Substitutions in a nanobody against a DUF2490 domain-containing protein

The target was a DUF2490 domain-containing protein from a Saprospiraceae bacterium: MNRMNKMRIYKVLILLLFLQPIFTHAQQSEMGNWLMYFGTNKINENFSIHTEIQYRNHTLIPNNVEQLLLRVGLNYHFSNKAFTTAGYAYIPSYVFESKQKNPEVTEHRVWQQFILTNKIGRVKFEHRYRLEQRWVNQSYKNRFRYRLMFFVPFNKNRIEKGTLFLGLYDEIFINDNKVFFDRNRLYVALGYQFHKAASVQIGTLNQRVNDFDKWYLQAALVFNTDWRNKTKE

The starting nanobody, numbered sequentially along its chain, was: QVQLQESGGGLVQPGGSLRLSCAASGSIASYHYVGWYRQAPGKQREPVAISTLSGRTYYAEPVKGRFTISRDNAQNKVYLQMNSLKPEDTAVYYCWLLNLSVSLDSWGQGTQVTVSS

This is the structural model for those sequences.
């Protein structure tokens, strides 16, 4: 793709970002907001540390906290395409328009996951299997999750510094009780890899439970050395 | 996890009205969805009416215009006003709450509604 085509793609993507007013109707009804940080810090050839902070709001304006999520984990890399993680999360939750700093619900979570990545052409796939042991206040619960994520670079053949990309995922959640199917999440975002190790994503999440759903505007800052080629690390 | 107790069910003639009430043992203010499901004999449990934190409501198509959900966060109660009842509304009605943030839901024991001539 030549320089003129890249400039046309950027103009189209910038125009798509200005379509945010289309979501204004959903914003006035029920839309929430998630501001997120994801970090992966390589220790050596086989181990990396996962760090994660999420600031989740009931409303689009980030002044009505719904949850904070602090998550850490240790990754073991079987290869550049497969790794497993074990970790811990702390997740306080707050009532709608809470004036108090005390959470209504506090969750402690131990979690394990397996991530497998593939690539077909320029499209990267990520399969994520996650098992969670959850202590929600005094209640113990188990949950399984599967996420299929796609990364589709627009202006380059792979995700590297300067790549604009589409991020999409679908995630299903399965309980270990009589109610087998729990919830679904559908995510669509535009991303920009502004450094070889860092990107930003802005998009929307639909979270559906039974016949009910809620939309969230999401902004994520991602530091992830797993996005780079394996050379020289 | 709050416990839920329904009341207000019973036998009613077609065209009649009932008002279901659901009392919660604790605060419902943090539950993103509160509502009513129903299960007719031999059928799957289905949603009937749901209210969100901001007061937006959703109704199943067969009950639109006839049923009205309301919630009272101060008294921790959820109501379902059922008007113009039809024989096909016969079911066990369940109160339900969902805290989406932590994936916590609660179900009541159910109350029988029977609509027959």
């Amino acid at each position: 793709m030549n320089r003129m085509n890249k400039m046309r793609i950027y103009k189209v993507l910038i125009l798509l970002l200005f379509l945010q007013p289309i979501f204004t109707h959903a914003q006035q009804s029920e839309m929430g907001n998630w501001l997120m940080y994801f970090g992966t810090n390589k220790i050596n050839e086989n181990f990396s540390i996962h760090t994660e902070i999420q600031y989740r709001n009931h409303t689009l304006i980030p002044n009505n906290v719904e949850q904070l999520l602090l998550r850490v984990g240790l990754n073991y890399h079987f290869s550049n395409k497969a790794f497993t993680t074990a970790g811990y999360a702390y997740i306080p939750s707050y009532v709608f328009e809470s004036k108090q700093k005390n959470p209504e619900v506090t969750e402690h979570r131990v979690w394990q996951q397996f991530i497998l990545t593939n690539k077909i052409g320029r499209v990267k796939f990520e399969h994520r299997y996650r098992l969670e042991q959850r202590w929600v206040n005094q209640s113990y619960k188990n949950r399984f999750r599967y996420r299929l994520m796609f990364f589709v670079p627009f202006n380059k053949n792979r995700i590297e510094k300067g790549t604009l990309f589409l991020g999409l995922y679908d995630e299903i959640f399965i309980n270990d009780n009589k109610v087998f199917f729990d919830r679904n999440r559908l995510y669509v975002a535009l991303g920009y890899q502004f450094h070889k190790a860092a990107s930003v994503q802005i998009g929307t999440l639909n979270q559906r439970v039974n016949d009910f759903d809620k939309w969230y505007l999401q902004a994520a800052l991602v530091f992830n050395t797993d996005w780079r080629n394996k050379t020289k690390e | 996890q709050v416990q839920l107790q329904e009341s207000g069910g019973g036998l009613v003639q077609p065209g009649g009205s009932l008002r279901l009430s659901c009392a919660a043992s604790g605060s419902i203010a943090s539950y993103h969805y509160v509502g009513w499901y129903r299960q007719a004999p031999g059928k799957q449990r289905e949603p009937v009416a749901i209210s969100t934190l901001s007061g937006r409501t959703y109704y199943a198509e067969p009950v639109k215009g006839r049923f009205t959900i309301s919630r009272d966060n101060a008294q921790n109660k959820v109501y379902l006003q059922m008007n113009s009842l039809k024989p096909e509304d016969t079911a066990v009605y369940y109160c339900w709450l969902l805290n989406l943030s932590v994936s916590l839901d609660s179900w009541g024991q159910g109350t029988q509604v029977t609509v027959s001539s």

All structures and binding outcomes here came from computational prediction, not measurement.

Taken alone, the T52S+S103F variant was predicted to bind about as tightly as the starting design, the initial reference. In CDR2, serine kept the threonine's hydrogen bond to target E30 but not its packing. In CDR3, F103 traded side-chain hydrogen bonds to target R143 and R183 for packing against F173, R183, R185 and Q207, perhaps an even exchange. The reference stayed.

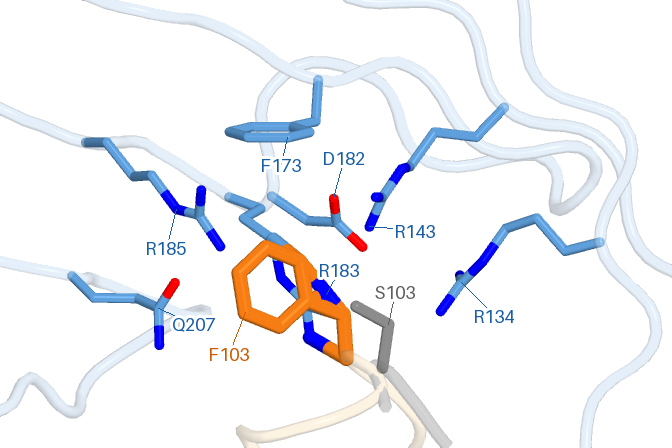
S103F near target R143, F173 and R183, with the old side chain gray, the new one orange and target residues blue. Dashes in these pictures mark polar contacts in a single prediction; only those that persist from model to model count as bonds in the text.

For predicted binding, S30D+S101V was detrimental. In CDR1, S30 had rested against target V95, while S101 in CDR3 had hydrogen-bonded to target E66 and Q67. Valine lacks serine's hydroxyl and aspartate is a poor partner for a hydrocarbon, but the variant could not be placed reliably, so the cause remained open.

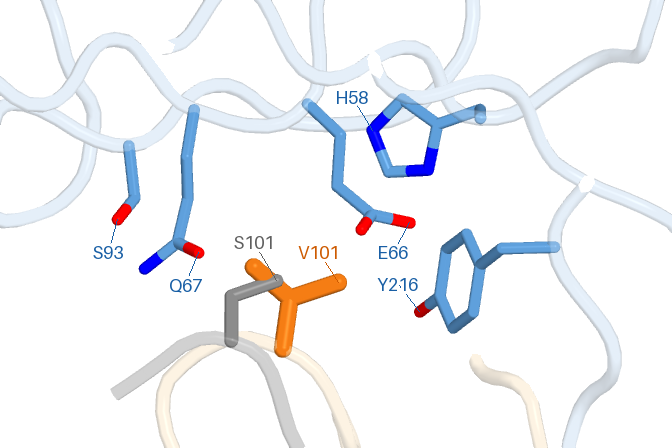
S101V with target E66 and Q67.

The computed result for Y33F+V102L was tighter binding. In CDR1, Y33 had packed on target F212 and hydrogen-bonded to the D213 backbone. Without the hydroxyl, the ring kept F212 and also lay against target Q27, Q28 and S29. In CDR3, position 102 exchanged a backbone hydrogen bond to target R134 for packing on V105, and binder A29 gained a backbone hydrogen bond to target F96. Both substitutions entered the reference.

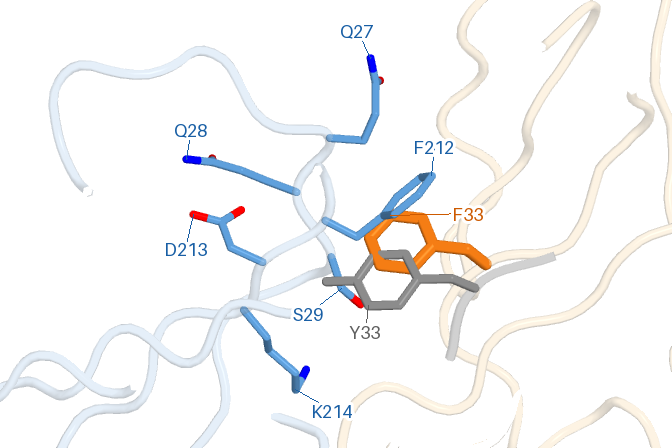
Y33F with target Q27, Q28, S29 and F212.

In terms of modelled binding, Y58K+L102F was a setback. Y58 in CDR2 had packed on target Q27, whereas the flexible lysine found no stable partner. F102 touched target S93 as well as V105, but binder F33 lost target Q27 through S29, which may have outweighed that gain.

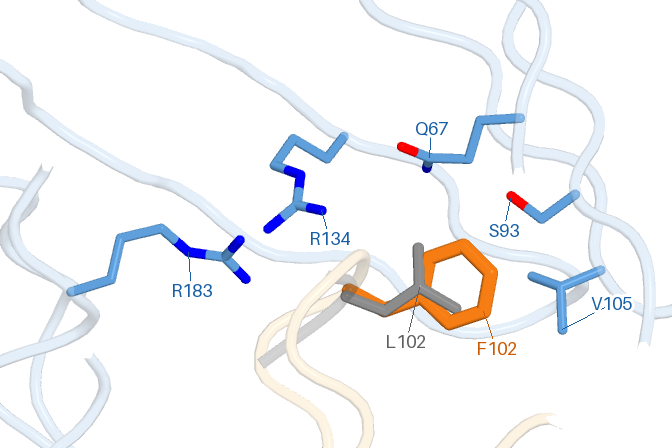
L102F with target S93 and V105.

L53S+L100S, when placed in the reference, shifted predicted binding sharply for the worse. L53 in CDR2 had packed on target E30 and F96, and L100 in CDR3 had nestled among target Q207, V209, F212, D213 and K214. S53 held no lasting contact, S100 only grazed the target, and the nanobody shifted, losing the bond from its H32 to target E66. One or both leucines probably anchored the pose.

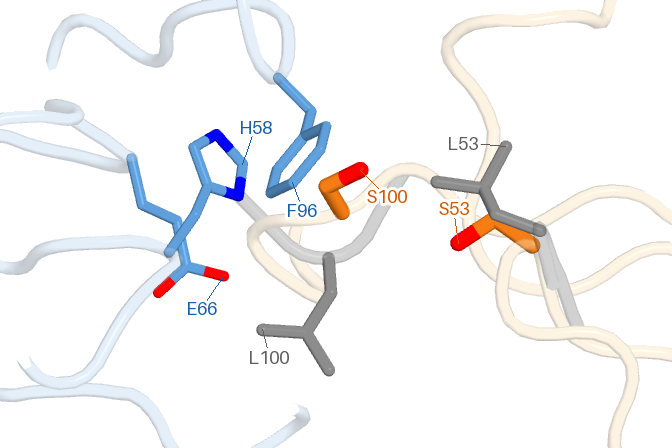
L100S and L53S near target H58, E66 and F96, with the old binder laid onto the new pose.

With S27I+Y58N, the modelled association seemed to improve. In CDR1, S27 had only brushed target V95 and E104, and the larger isoleucine packed against both. N58 kept the tyrosine's contact with target Q27. The added nonpolar packing was a plausible cause, though neither substitution was tested separately. Both were carried forward.

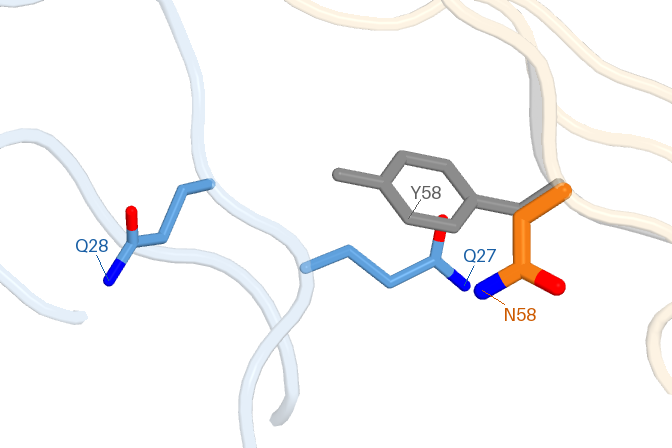
Y58N with target Q27 and Q28.

The F33Y+S103D variant was expected to bind less tightly than the reference. D103 replaced a hydrogen bond to target D182 with salt bridges to R143 and R183, an apparently good charge match. Y33, however, returned to its bond with the target's D213 backbone and gave up Q27 through S29.

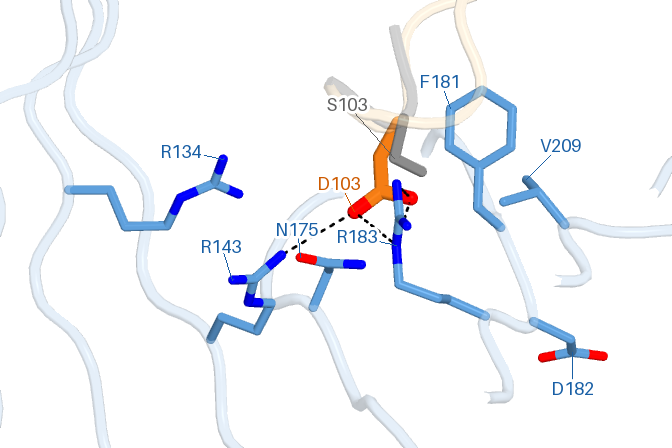
S103D with target R143, D182 and R183.

On its own, F33Y was detrimental to predicted binding. The tyrosine again bonded to target D213 and left Q27 through S29, while binder H32, R56 and N58 also lost contacts with that loop. This step isolated the hydroxyl, and suggested that its hydrogen bond was worth less than the loop contacts that phenylalanine supported.

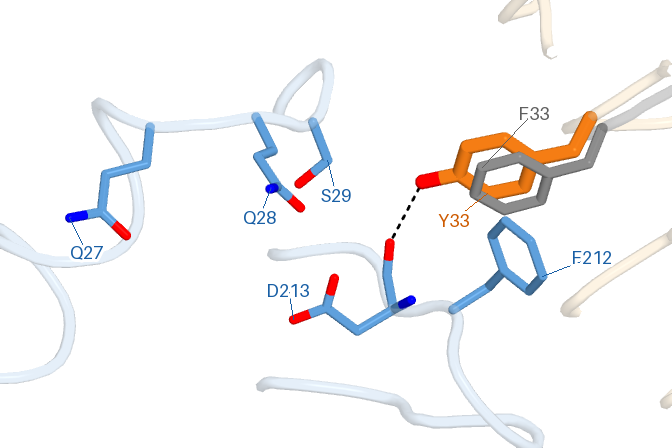
F33Y with target Q27, Q28, S29, F212 and D213.

Computed binding for S30F was much tighter. The serine had scarcely reached target V95 and E104, but phenylalanine spread across S93, Y94, V95, E104 and V105. A broad nonpolar ring probably suited this patch because it could cover both valines and their neighbours at once. With a single substitution the credit was clear, and F30 joined the reference.

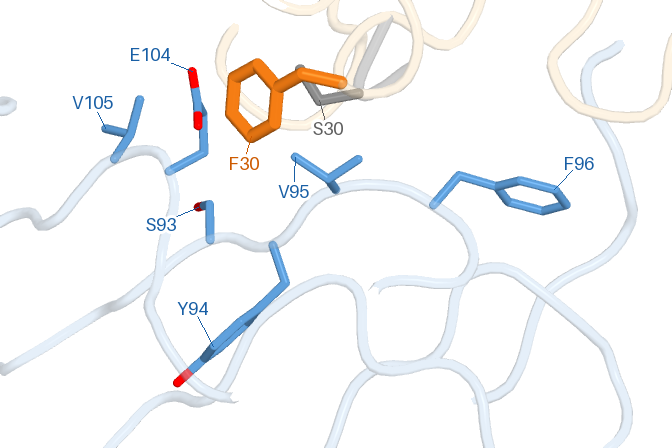
S30F with target S93, Y94, V95, E104 and V105.

In terms of predicted binding, F30Y was a large loss. Tyrosine packed on the same target residues as phenylalanine, so the contacts did not explain the result. Possibly the added hydroxyl crowded the site or was shielded from water without finding a partner.

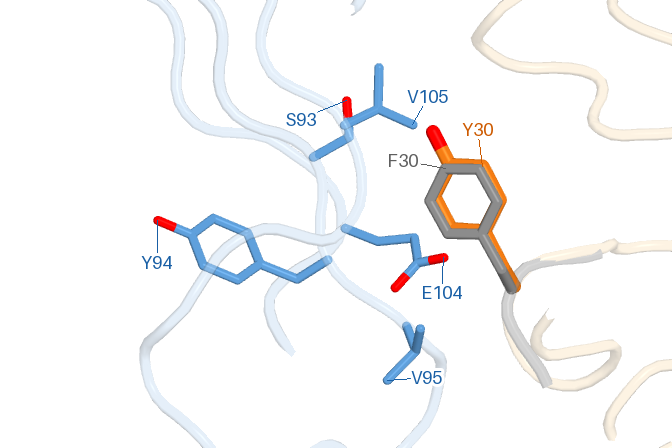
F30Y with target S93, Y94, V95, E104 and V105.

Placed in the reference, A29F+L100H shifted modelled binding very unfavorably. H100 kept most of the leucine's packing and added hydrogen bonds to the backbone of target Q207 and F212. In CDR1, however, F29 lost the alanine's backbone bond to target F96, binder I27 left target V95, and binder F30 left target S93 and Y94. Bulk at 29 may have unseated the loop, though the histidine could have contributed.

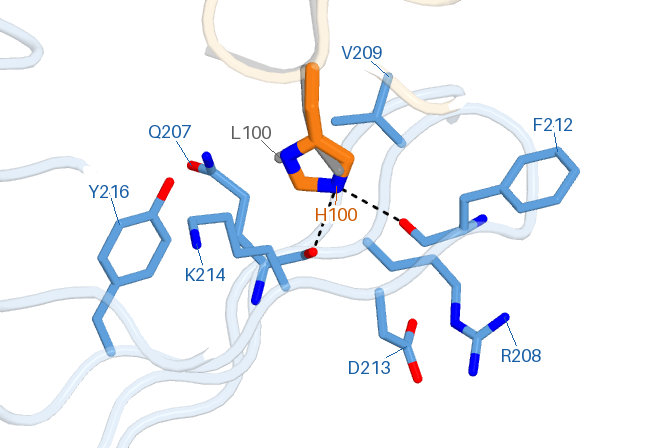
L100H with target Q207, V209, F212 and K214.

With F33W+S101F, the predicted association seemed to deteriorate. W33 kept the phenylalanine's partners and added a hydrogen bond to the backbone of target Q27. F101 packed on target W34, E66 and Q67 but lost the serine's hydrogen bond to E66. Binder L100 came away from target F212 and D213, and binder L102 from target V105, suggesting that the extra bulk displaced CDR3.

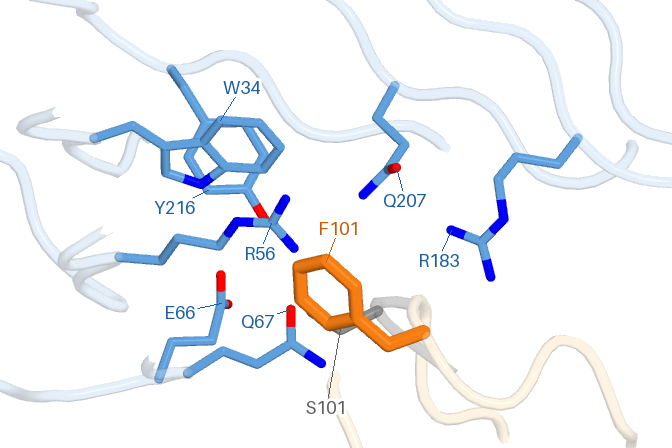
S101F with target W34, E66 and Q67.

The F30T+L102I variant was expected to bind far less tightly than the reference. Threonine retained only target V95 and E104 from the patch that the ring had covered. I102 lost the leucine's packing on target V105 and merely skimmed Q67 and R183. Both side chains branch close to the backbone and probably lacked the necessary reach.

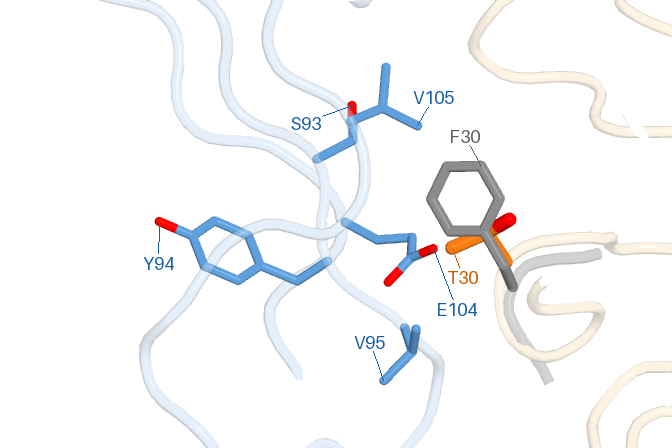
F30T with target S93, Y94, V95, E104 and V105.

For modelled binding, F30I+S101T was detrimental. Isoleucine touched the same target residues as F30. T101 kept the hydrogen bond to target E66 and added others to Q207 and Y216, though it lost the backbone bond to R183. The contacts gave no clear explanation; a branched chain may simply have fitted less closely than a flat ring.

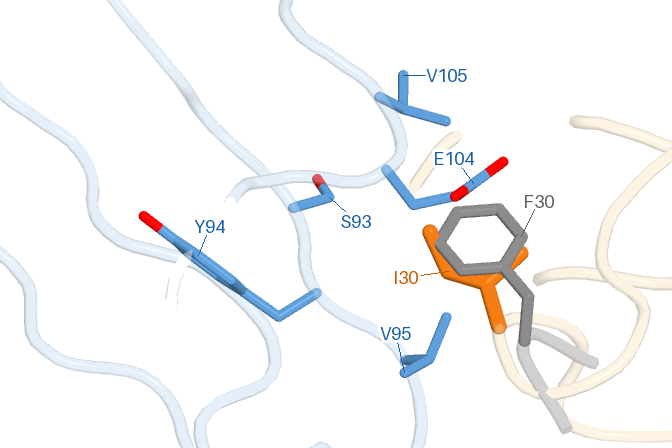
F30I with target S93, Y94, V95, E104 and V105.

The calculation for L100A+S103D gave weaker binding. Alanine kept the backbone bond to target R183, but its packing shrank to V209 alone. D103, replacing a serine that had bonded to target R183, formed salt bridges with R134, R143 and R183 while sitting near the like charge of D182. Binder F33 also lost target Q27 and Q28. The salt bridges apparently could not offset the lost packing.

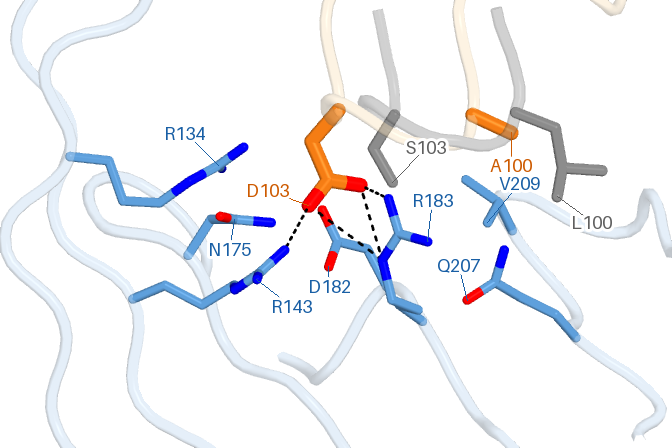
S103D and L100A with target R134, R143, D182, R183 and V209.

In terms of expected binding, F30Y+S101R was a major setback. Y30 lost contact with target Y94. R101 gave up the hydrogen bond to target E66 for one to Q67, and brought positive charge close to the target's R56, R183 and R185. Repulsion was plausible, but F30Y alone had already been very costly, so the arginine's share was uncertain.

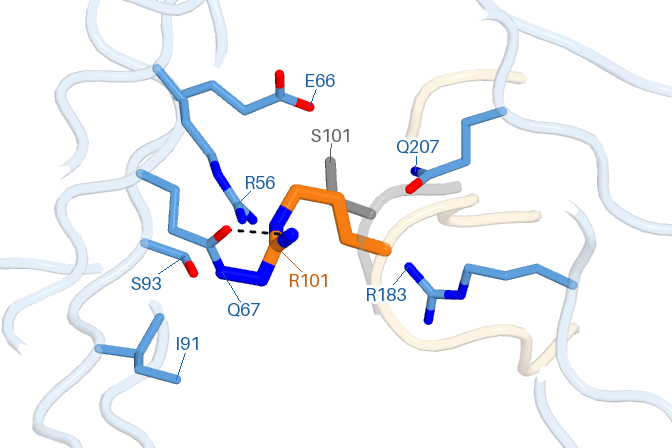
S101R with the target's R56, E66, Q67 and R183.

R56S, when placed in the reference, left predicted binding about where it was. This CDR2 arginine had hydrogen-bonded to the backbone of target Q28 and S29, and serine made no persistent contact. Those bonds apparently added little, perhaps because water could replace them. The reference kept R56.

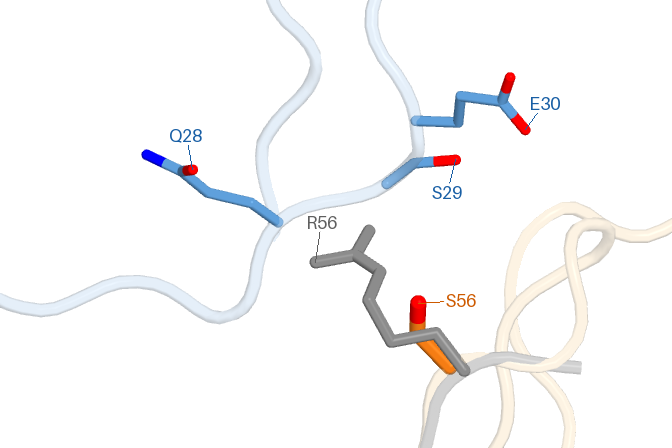
R56S with target Q28, S29 and E30.

The best design carried S27I+S30F+Y33F+Y58N+V102L, had a confidently modelled interface, and was predicted to bind far better than the start. Its sequence was: QVQLQESGGGLVQPGGSLRLSCAASGIIAFYHFVGWYRQAPGKQREPVAISTLSGRTNYAEPVKGRFTISRDNAQNKVYLQMNSLKPEDTAVYYCWLLNLSLSLDSWGQGTQVTVSS

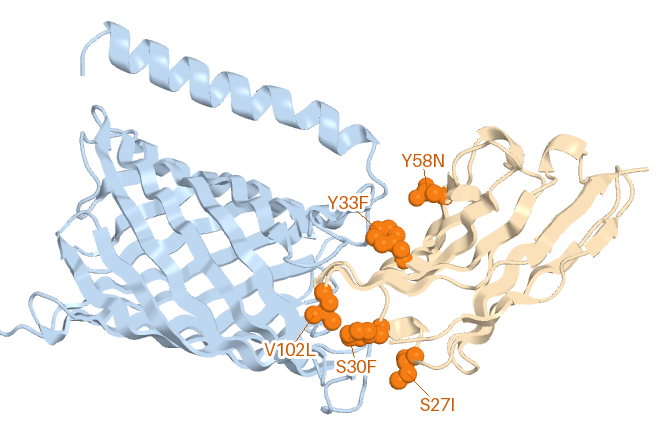
The whole final complex, target pale blue and binder pale orange, with side chains that differ from the start as orange spheres.

Against this target, the predictions favored well-fitted nonpolar side chains over added hydrogen bonds or salt bridges. The clearest preferences were phenylalanine at binder position 30, over the target's V95 and V105 patch, and phenylalanine at 33, between target F212 and the Q27 to S29 loop. Tyrosine was unfavorable at both.

Paired substitutions gave less certain support for isoleucine at binder 27 against target V95, a small residue at 29 beside target F96, and leucines at 53, 100 and 102 against target F96, the V209 to K214 stretch and V105, respectively. Serine at 101, bonded to target E66, was never bettered. Binder H32 bonded to E66 too, T52 and S54 to target E30, and I50, W96 and L98 packed on target F212. Binder positions 52, 56 and 103 appeared more tolerant, although no variant with D103 came out ahead. The changes to avoid, by these predictions, were shrinking the nonpolar anchors, adding bulk at 29 or 101, and placing positive charge near the target's arginines.